# Varying a nanobody against a bacterial acylphosphatase

The starting design is a nanobody modelled against the strands, and a neighbouring helix and loop, of an acylphosphatase from Comamonadaceae. All structures and outcomes here are computed, not measured.

Target sequence: MADVTYRLVICGLVQGVFYRGSMVSRANALGLRGWVRNRLDGSVEAVVQGEATEVNRMVEWARRGPSNAVVTSVNIFPSEGDFVGFQLREST

Starting nanobody: QLQLVESGGGLVQAGGSMRLSCAASGSISGSVMGWHRQAPGKQRELVAAITDERTGYDDSVKGRFTISRDNTKNTVYLQMNSLKVEDTAVYYCARRRITNPSRDYWGQGTQVTVSS

Modelled complex:
């Protein structure tokens, strides 16, 4: 059964609210691979890879985020790659 | 097709207060509503947003601005207190849905000018 890989661009009031750290913790709990970072435009960008059910659970979570976040959109794009673990990356 | 009309802008002295309104032509329940602003020469920025469950604020306005909504009137409000000259901008109301690629709906904007 092939893995699913998505790139997410999460917009809203999503930086400075522990969004990235919360996503790392959840990805580890769901057995997902990829990475998450802040972007200079104020969005959060992530790549999420793994079993389709667990990837979908992450996407559903991403639409809400941690309690202090207010997400206005989650844009979902097909993506590729092989990732080890789920990494917090530097802001760009 | 949803229409958004902002009102309540104008001239105000620094330290003053102003309330903006955004009237929608249809239901705003289940939508994410936001107030953005654009100062001359700057990019448009989200300053406050509201869902059915949450509110959020940019750090530059936290503690001074309050977003609220009245779903029975399909109206979103921005109460602005302790206004600063730096708050001078055109303020835009926006609506989007989170779960699909959706088109943003924007009002025409209302000018807020804060004088010292």
């Amino acid at each position: 059964m092939a893995d699913v890989t998505y790139r997410l661009v999460i917009c809203g009031l999503v930086q400075g609210v522990f969004y990235r750290g919360s996503m790392v913790s959840r990805a580890n709990a769901l057995g997902l691979r990829g990475w998450v970072r802040n972007r200079l435009d104020g969005s959060v960008e992530a790549v999420v890879q793994g079993e389709a059910t667990e990837v979908n659970r992450m996407v559903e979570w991403a639409r809400r985020g941690p309690s202090n976040a207010v997400v206005t959109s989650v844009n979902i794009f097909p993506s590729e790659g092989d990732f080890v673990g789920f990494q917090l990356r530097e802001s760009t | 097709q949803l229409q958004l009309v902002e009102s309540g802008g104008g001239l105000v002295q620094a330290g003053g207060s102003m309330r903006l309104s955004c009237a929608a032509s249809g239901s705003i329940s289940g939508s994410v509503m936001g107030w953005h602003r654009q100062a001359p020469g700057k990019q448009r920025e989200l300053v406050a947003a509201i869902t059915d469950e949450r509110t959020g604020y940019d750090d530059s306005v936290k503690g001074r601005f309050t977003i609220s909504r009245d779903n029975t009137k399909n109206t979103v409000y921005l109460q602005m207190n302790s206004l600063k000259v730096e708050d001078t901008a055109v303020y835009y109301c926006a609506r989007r849905r989170i779960t699909n690629p959706s088109r943003d709906y924007w009002g025409q904007g209302t000018q807020v000018t804060v004088s010292s």

Residues are numbered sequentially along each chain, not by an antibody scheme. In the binder's CDR2 loop, Glu53 forms a salt bridge with target Arg64, while Arg54 hydrogen-bonds to the target backbone at Arg64, Pro66 and Ala69. Binder Val32 (CDR1) and Arg96 (CDR3) rest against target Thr72, binder Ile98 meets target Arg63, and framework Leu46 covers target Gly12 and Leu13.

## Val32→Met

How would binding shift if Val32, which leans on target Thr72, became methionine? It would likely weaken sharply. No reliable pose emerges, suggesting the longer side chain does not fit.

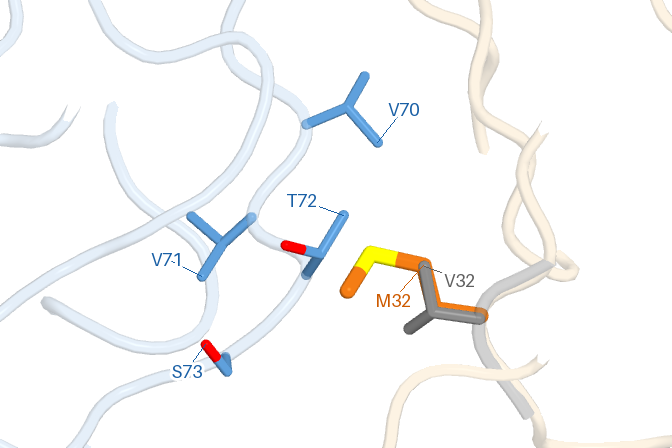
Val32→Met overlaid on the earlier pose near target Thr72, with the old side chain gray, the new one orange and target residues blue. These views use one predicted model apiece and draw its polar contacts as dashes; the description keeps to bonds found in a majority of the models.

## Arg54→Phe/Thr55→Ile/Tyr57→Thr

In CDR2, Arg54 bonds to the target backbone, while Thr55 and Tyr57 graze target Val70 and Leu13. If we replace all three, do we lose affinity? Yes, predicted affinity falls steeply, and the binder's placement becomes uncertain. One plausible cause is that phenylalanine cannot donate arginine's hydrogen bonds.

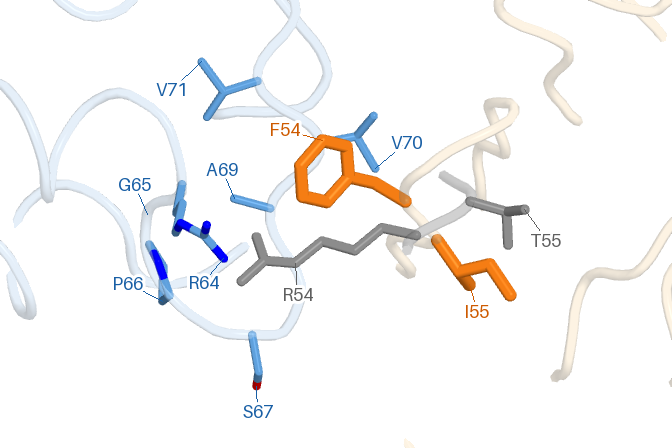
Arg54→Phe/Thr55→Ile beside target Arg64, Pro66 and Val70.

## Glu53→Asp

Glu53 pairs with target Arg64. Does shortening it to aspartate strengthen binding? Yes, predicted binding strengthens, and this design becomes the current lead. The salt bridge survives, and binder Arg54 now also rests against target Arg64. The shorter acid may draw these residues together while offsetting the repulsion between the arginines.

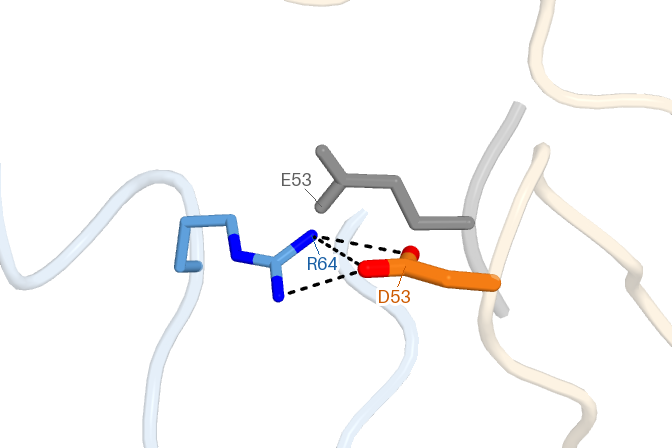
Glu53→Asp beside target Arg64.

## Thr51→Ile/Asp58→Glu/Thr99→Val

Thr51 and Asp58 in CDR2 and Thr99 in CDR3 only brush target Val70, Leu13 and Arg63, respectively. If the current lead acquires these substitutions, which way would binding move? Far downward, most likely. The model finds no convincing pose, which such faint original contacts do not explain.

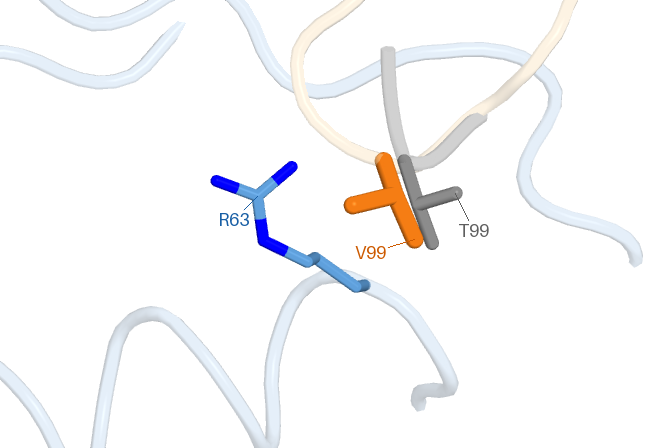
Thr99→Val beside target Arg63.

## Ala49→Leu/Arg54→Trp/Asp58→Trp

In CDR2, Ala49 sits against target Val70, Arg54 grips the target loop, and Asp58 skims target Leu13. Is this design an improvement over the current lead? No, it is predicted to be a big step backward, with no dependable pose. Three bulky replacements may crowd the interface, besides removing Arg54's hydrogen bonds.

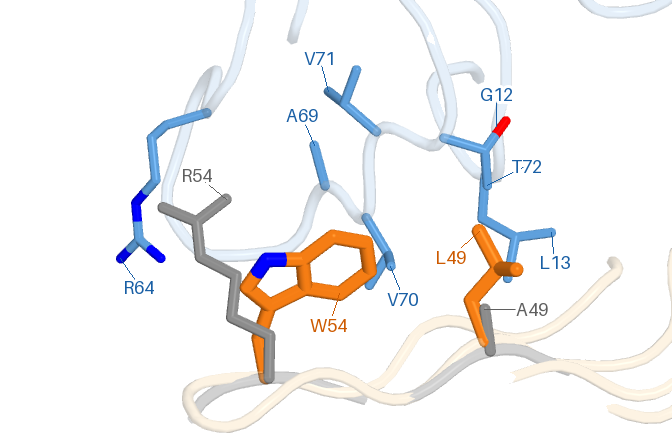
Ala49→Leu/Arg54→Trp overlaid on the earlier pose near target Leu13, Arg64 and Val70.

## Asp53→Trp

Asp53 holds the salt bridge to target Arg64. Might a design with tryptophan here bind more poorly? Yes, much poorer binding is expected, and the pose becomes doubtful. A large neutral ring cannot form the bridge, and probably leaves binder Arg54 and target Arg64 without their shared countercharge.

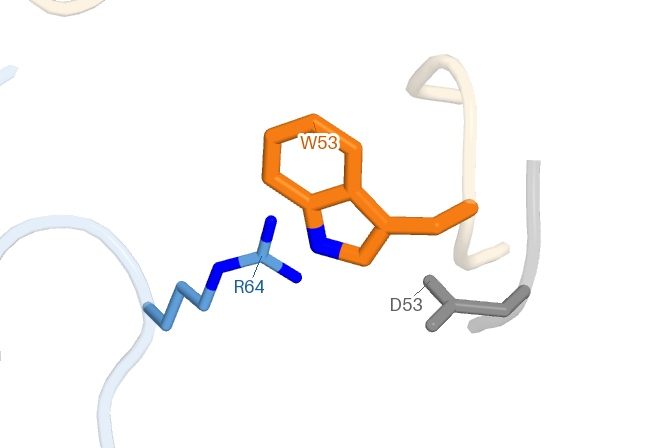
Asp53→Trp beside target Arg64.

## Gly56→Thr/Tyr57→Trp/Arg97→His

In CDR2, Gly56 grazes target Leu13 and Val70, and Tyr57 grazes the same leucine; in CDR3, Arg97 just reaches target Thr72. How would binding shift with these substitutions? It would likely weaken greatly. No trustworthy pose appears, perhaps because CDR2 cannot accommodate the bulk, though the three effects cannot be separated.

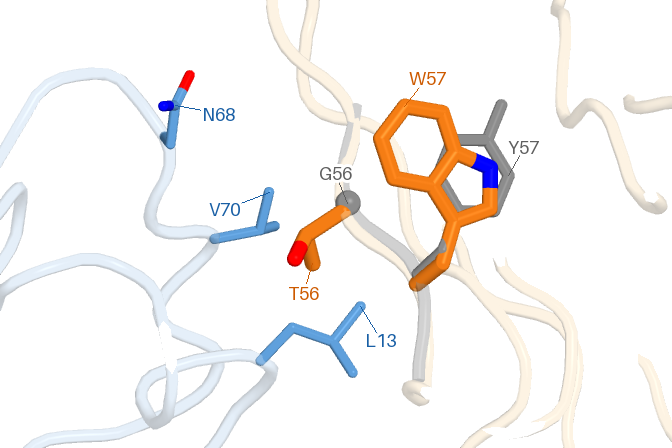
Gly56→Thr/Tyr57→Trp overlaid on the earlier pose near target Leu13, Asn68 and Val70.

## Gly56→Ala

If we add just a methyl group to Gly56, beside target Leu13 and Val70, do we lose affinity? Yes, computed affinity drops sharply, with no settled pose. This position may lack room for a side chain, or need a backbone shape that only glycine adopts easily.

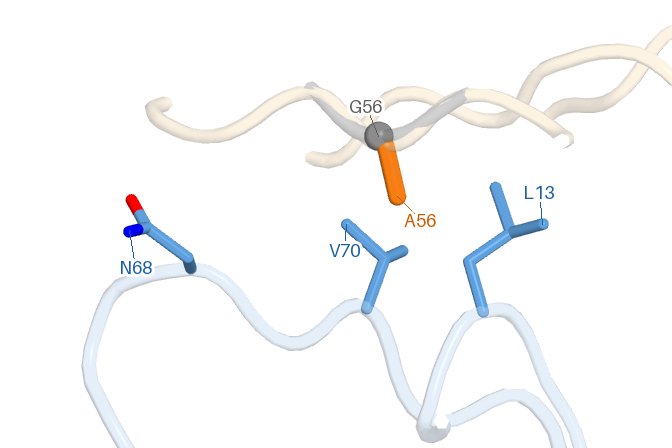
Gly56→Ala overlaid on the earlier pose near target Leu13, Asn68 and Val70.

## Val32→Trp/Arg54→Tyr/Ile98→Val

Binder Val32, Arg54 and Ile98 meet the target at Thr72, the loop backbone and Arg63, respectively. Does changing them together strengthen binding? No, modelled binding gets far weaker, and the binder cannot be placed reliably. Tryptophan may be too large where methionine already fares badly, and tyrosine cannot reproduce arginine's several hydrogen bonds.

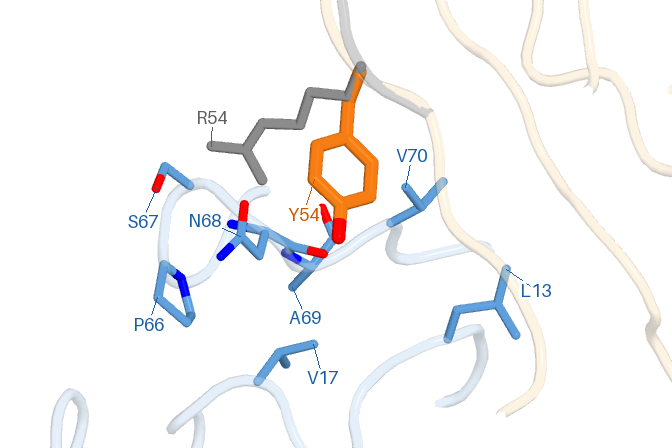
Arg54→Tyr overlaid on the earlier pose near target Pro66, Ser67 and Ala69.

## Ile98→Val

Ile98, in CDR3, lies against target Arg63. If it alone becomes valine, which way would binding move? Probably nowhere, so the current lead stays. Val98 keeps that contact, adds a backbone hydrogen bond to it, and meets target Val71, Thr72 and Ser73. Binder Arg54, however, loses a hydrogen bond to target Gly65, so gains and losses may cancel.

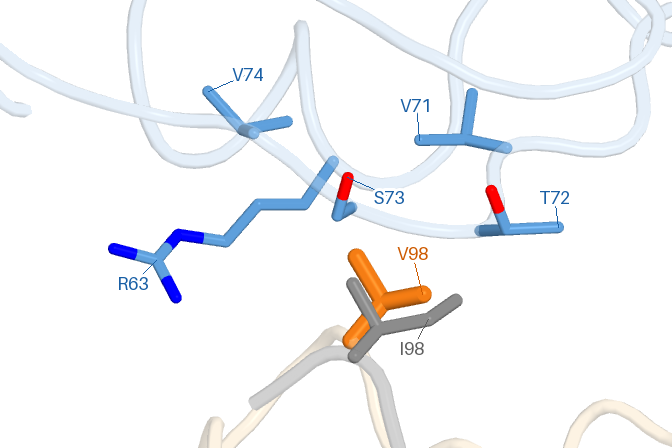
Ile98→Val beside target Arg63 and Val71 through Val74.

## Arg97→Asp

Arg97 has only a glancing contact with target Thr72. Is reversing its charge an improvement? Yes, a large predicted improvement, and Asp97 joins Asp53 in the current lead. It merely brushes target Thr72 and Ser73, so direct contacts do not explain the gain. A negative charge may better suit a site bearing target Arg63 and Arg64, or help shape CDR3.

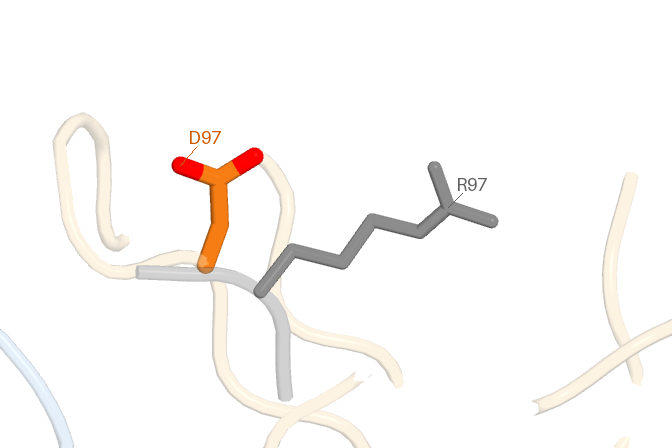
Arg97→Asp, with no target residue close enough to be drawn.

## Asp53→Ile/Arg54→Leu/Asp97→Arg

Binder Asp53 and Arg54 engage target Arg64 and the adjoining loop, while binder Asp97 skims target Thr72 and Ser73. Might this design bind more poorly? Yes, far poorer binding is expected, with no credible pose. Hydrophobic side chains cannot supply CDR2's polar bonds, and restoring Arg97 probably compounds the loss.

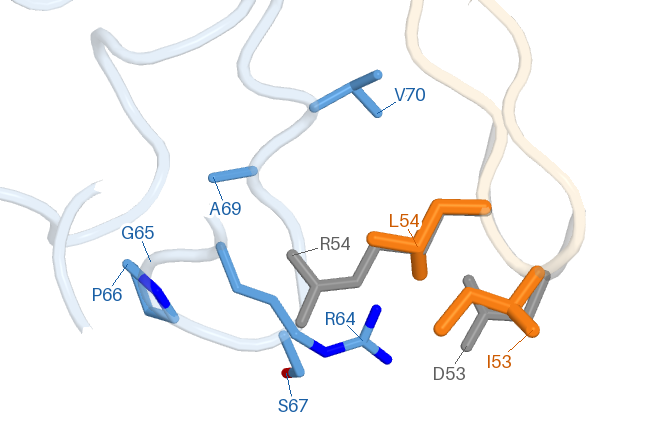
Asp53→Ile/Arg54→Leu overlaid on the earlier pose near target Arg64, Pro66 and Ala69.

## Gly56→Tyr/Tyr57→Trp/Pro101→His

Gly56 and Tyr57 lightly touch target Leu13, and Pro101 in CDR3 rests on target Asn75. How would binding shift with three aromatic replacements? It would likely weaken a great deal. The binder sits differently: Tyr56 meets target Leu13 and Thr72, Trp57 has no steady partner, and His101 contacts target Ser67 and makes a backbone hydrogen bond with target Arg64. Bulk at position 56 may rule out the earlier arrangement.

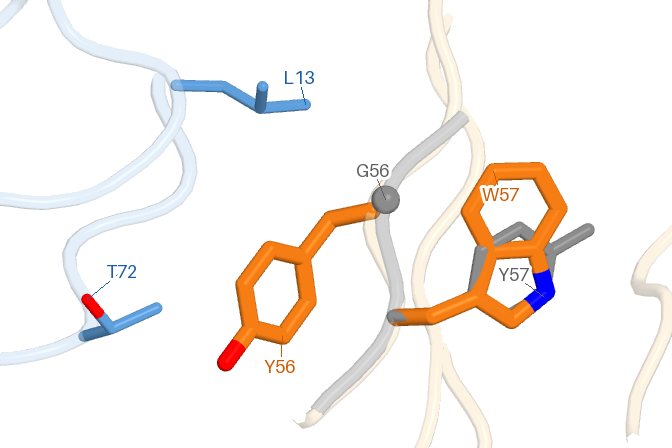
Gly56→Tyr/Tyr57→Trp near target Leu13 and Thr72, with the old binder overlaid on the new pose.

## Asp53→Arg/Arg54→Leu/Tyr57→Arg

Asp53 pairs with target Arg64, Arg54 bonds to the target loop, and Tyr57 grazes target Leu13. If we make these substitutions, do we lose affinity? Yes, predicted affinity falls heavily, leaving no clear pose. Arg53 would probably repel target Arg64, and leucine's side chain offers no hydrogen bonds.

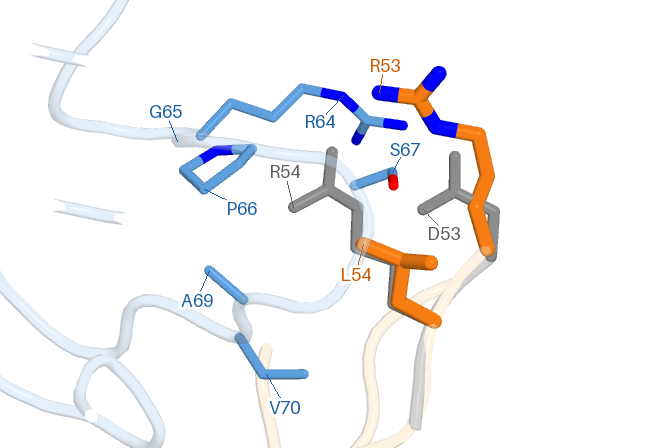
Asp53→Arg/Arg54→Leu overlaid on the earlier pose near target Arg64, Pro66 and Ala69.

## Tyr57→Val/Arg96→Leu/Thr99→Leu

Arg96 presses on target Thr72, while Tyr57 brushes target Leu13 and Thr99 brushes target Arg63 and Val74. Does making them aliphatic strengthen binding? No, computed binding gets weaker. Val57 and Leu96 keep the old contacts, Leu99 settles against target Arg63, and binder Ile98 gains packing with target Val74. These contacts do not explain the decline.

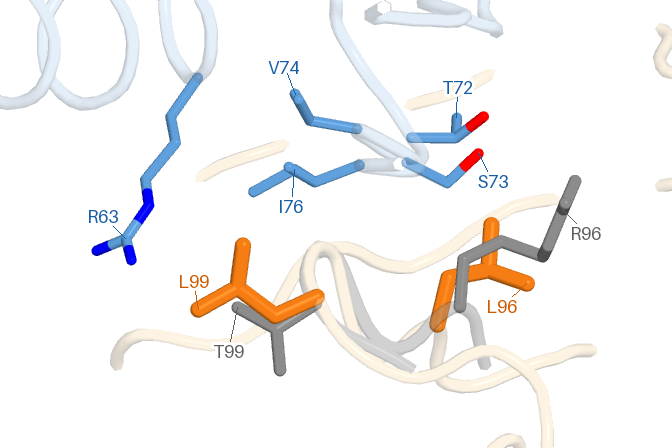
Arg96→Leu/Thr99→Leu beside target Arg63, Thr72 and Val74.

## Thr55→Val/Arg96→His/Ile98→Met

Thr55 skims target Val70, Arg96 leans on target Thr72, and Ile98 touches target Arg63 while bonding backbone to backbone with target Val74. Which way would these substitutions move binding? Upward, most likely, making this the current lead.

Those contacts all persist. Met98 also reaches target Val71, Thr72 and Ser73, and binder Pro101 gains contact with that serine. Flexible methionine may fit well along the strand, but Val98 reaches the same residues without a predicted gain, so no single substitution earns the credit.

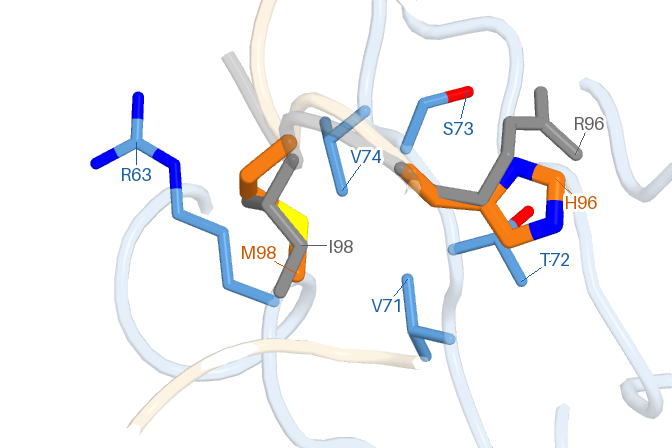
Arg96→His/Ile98→Met beside target Arg63 and Val71 through Val74.

## What this target wants from a binder

The best design overall carries Glu53→Asp/Thr55→Val/Arg96→His/Arg97→Asp/Ile98→Met. It has a confidently modelled interface and is predicted to bind far better than the start.

Final nanobody: QLQLVESGGGLVQAGGSMRLSCAASGSISGSVMGWHRQAPGKQRELVAAITDDRVGYDDSVKGRFTISRDNTKNTVYLQMNSLKVEDTAVYYCARHDMTNPSRDYWGQGTQVTVSS

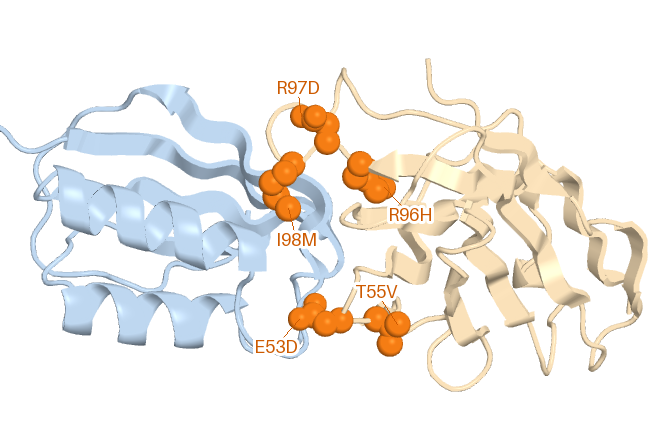
The final complex, with the target pale blue, the binder pale orange and side chains that differ from the start as orange spheres.

At the target's helix and loop, the predictions favor polar partners: a short acid at binder position 53 for target Arg64, and arginine at 54 to hydrogen-bond with the target backbone. Every design lacking Arg54 fares far worse, although it is never replaced alone.

Along the target's strands, they favor modestly sized hydrophobic groups, with binder Val32, Leu46, Ala49, Met98 and Pro101 supplying the packing alongside His96. Position 98 accepts isoleucine, valine or methionine. At 97, aspartate is strongly preferred to arginine despite hardly touching the target.

The predictions argue against enlarging binder Val32, giving Gly56 a side chain, or trading the charged pair at 53 and 54 for hydrophobic residues.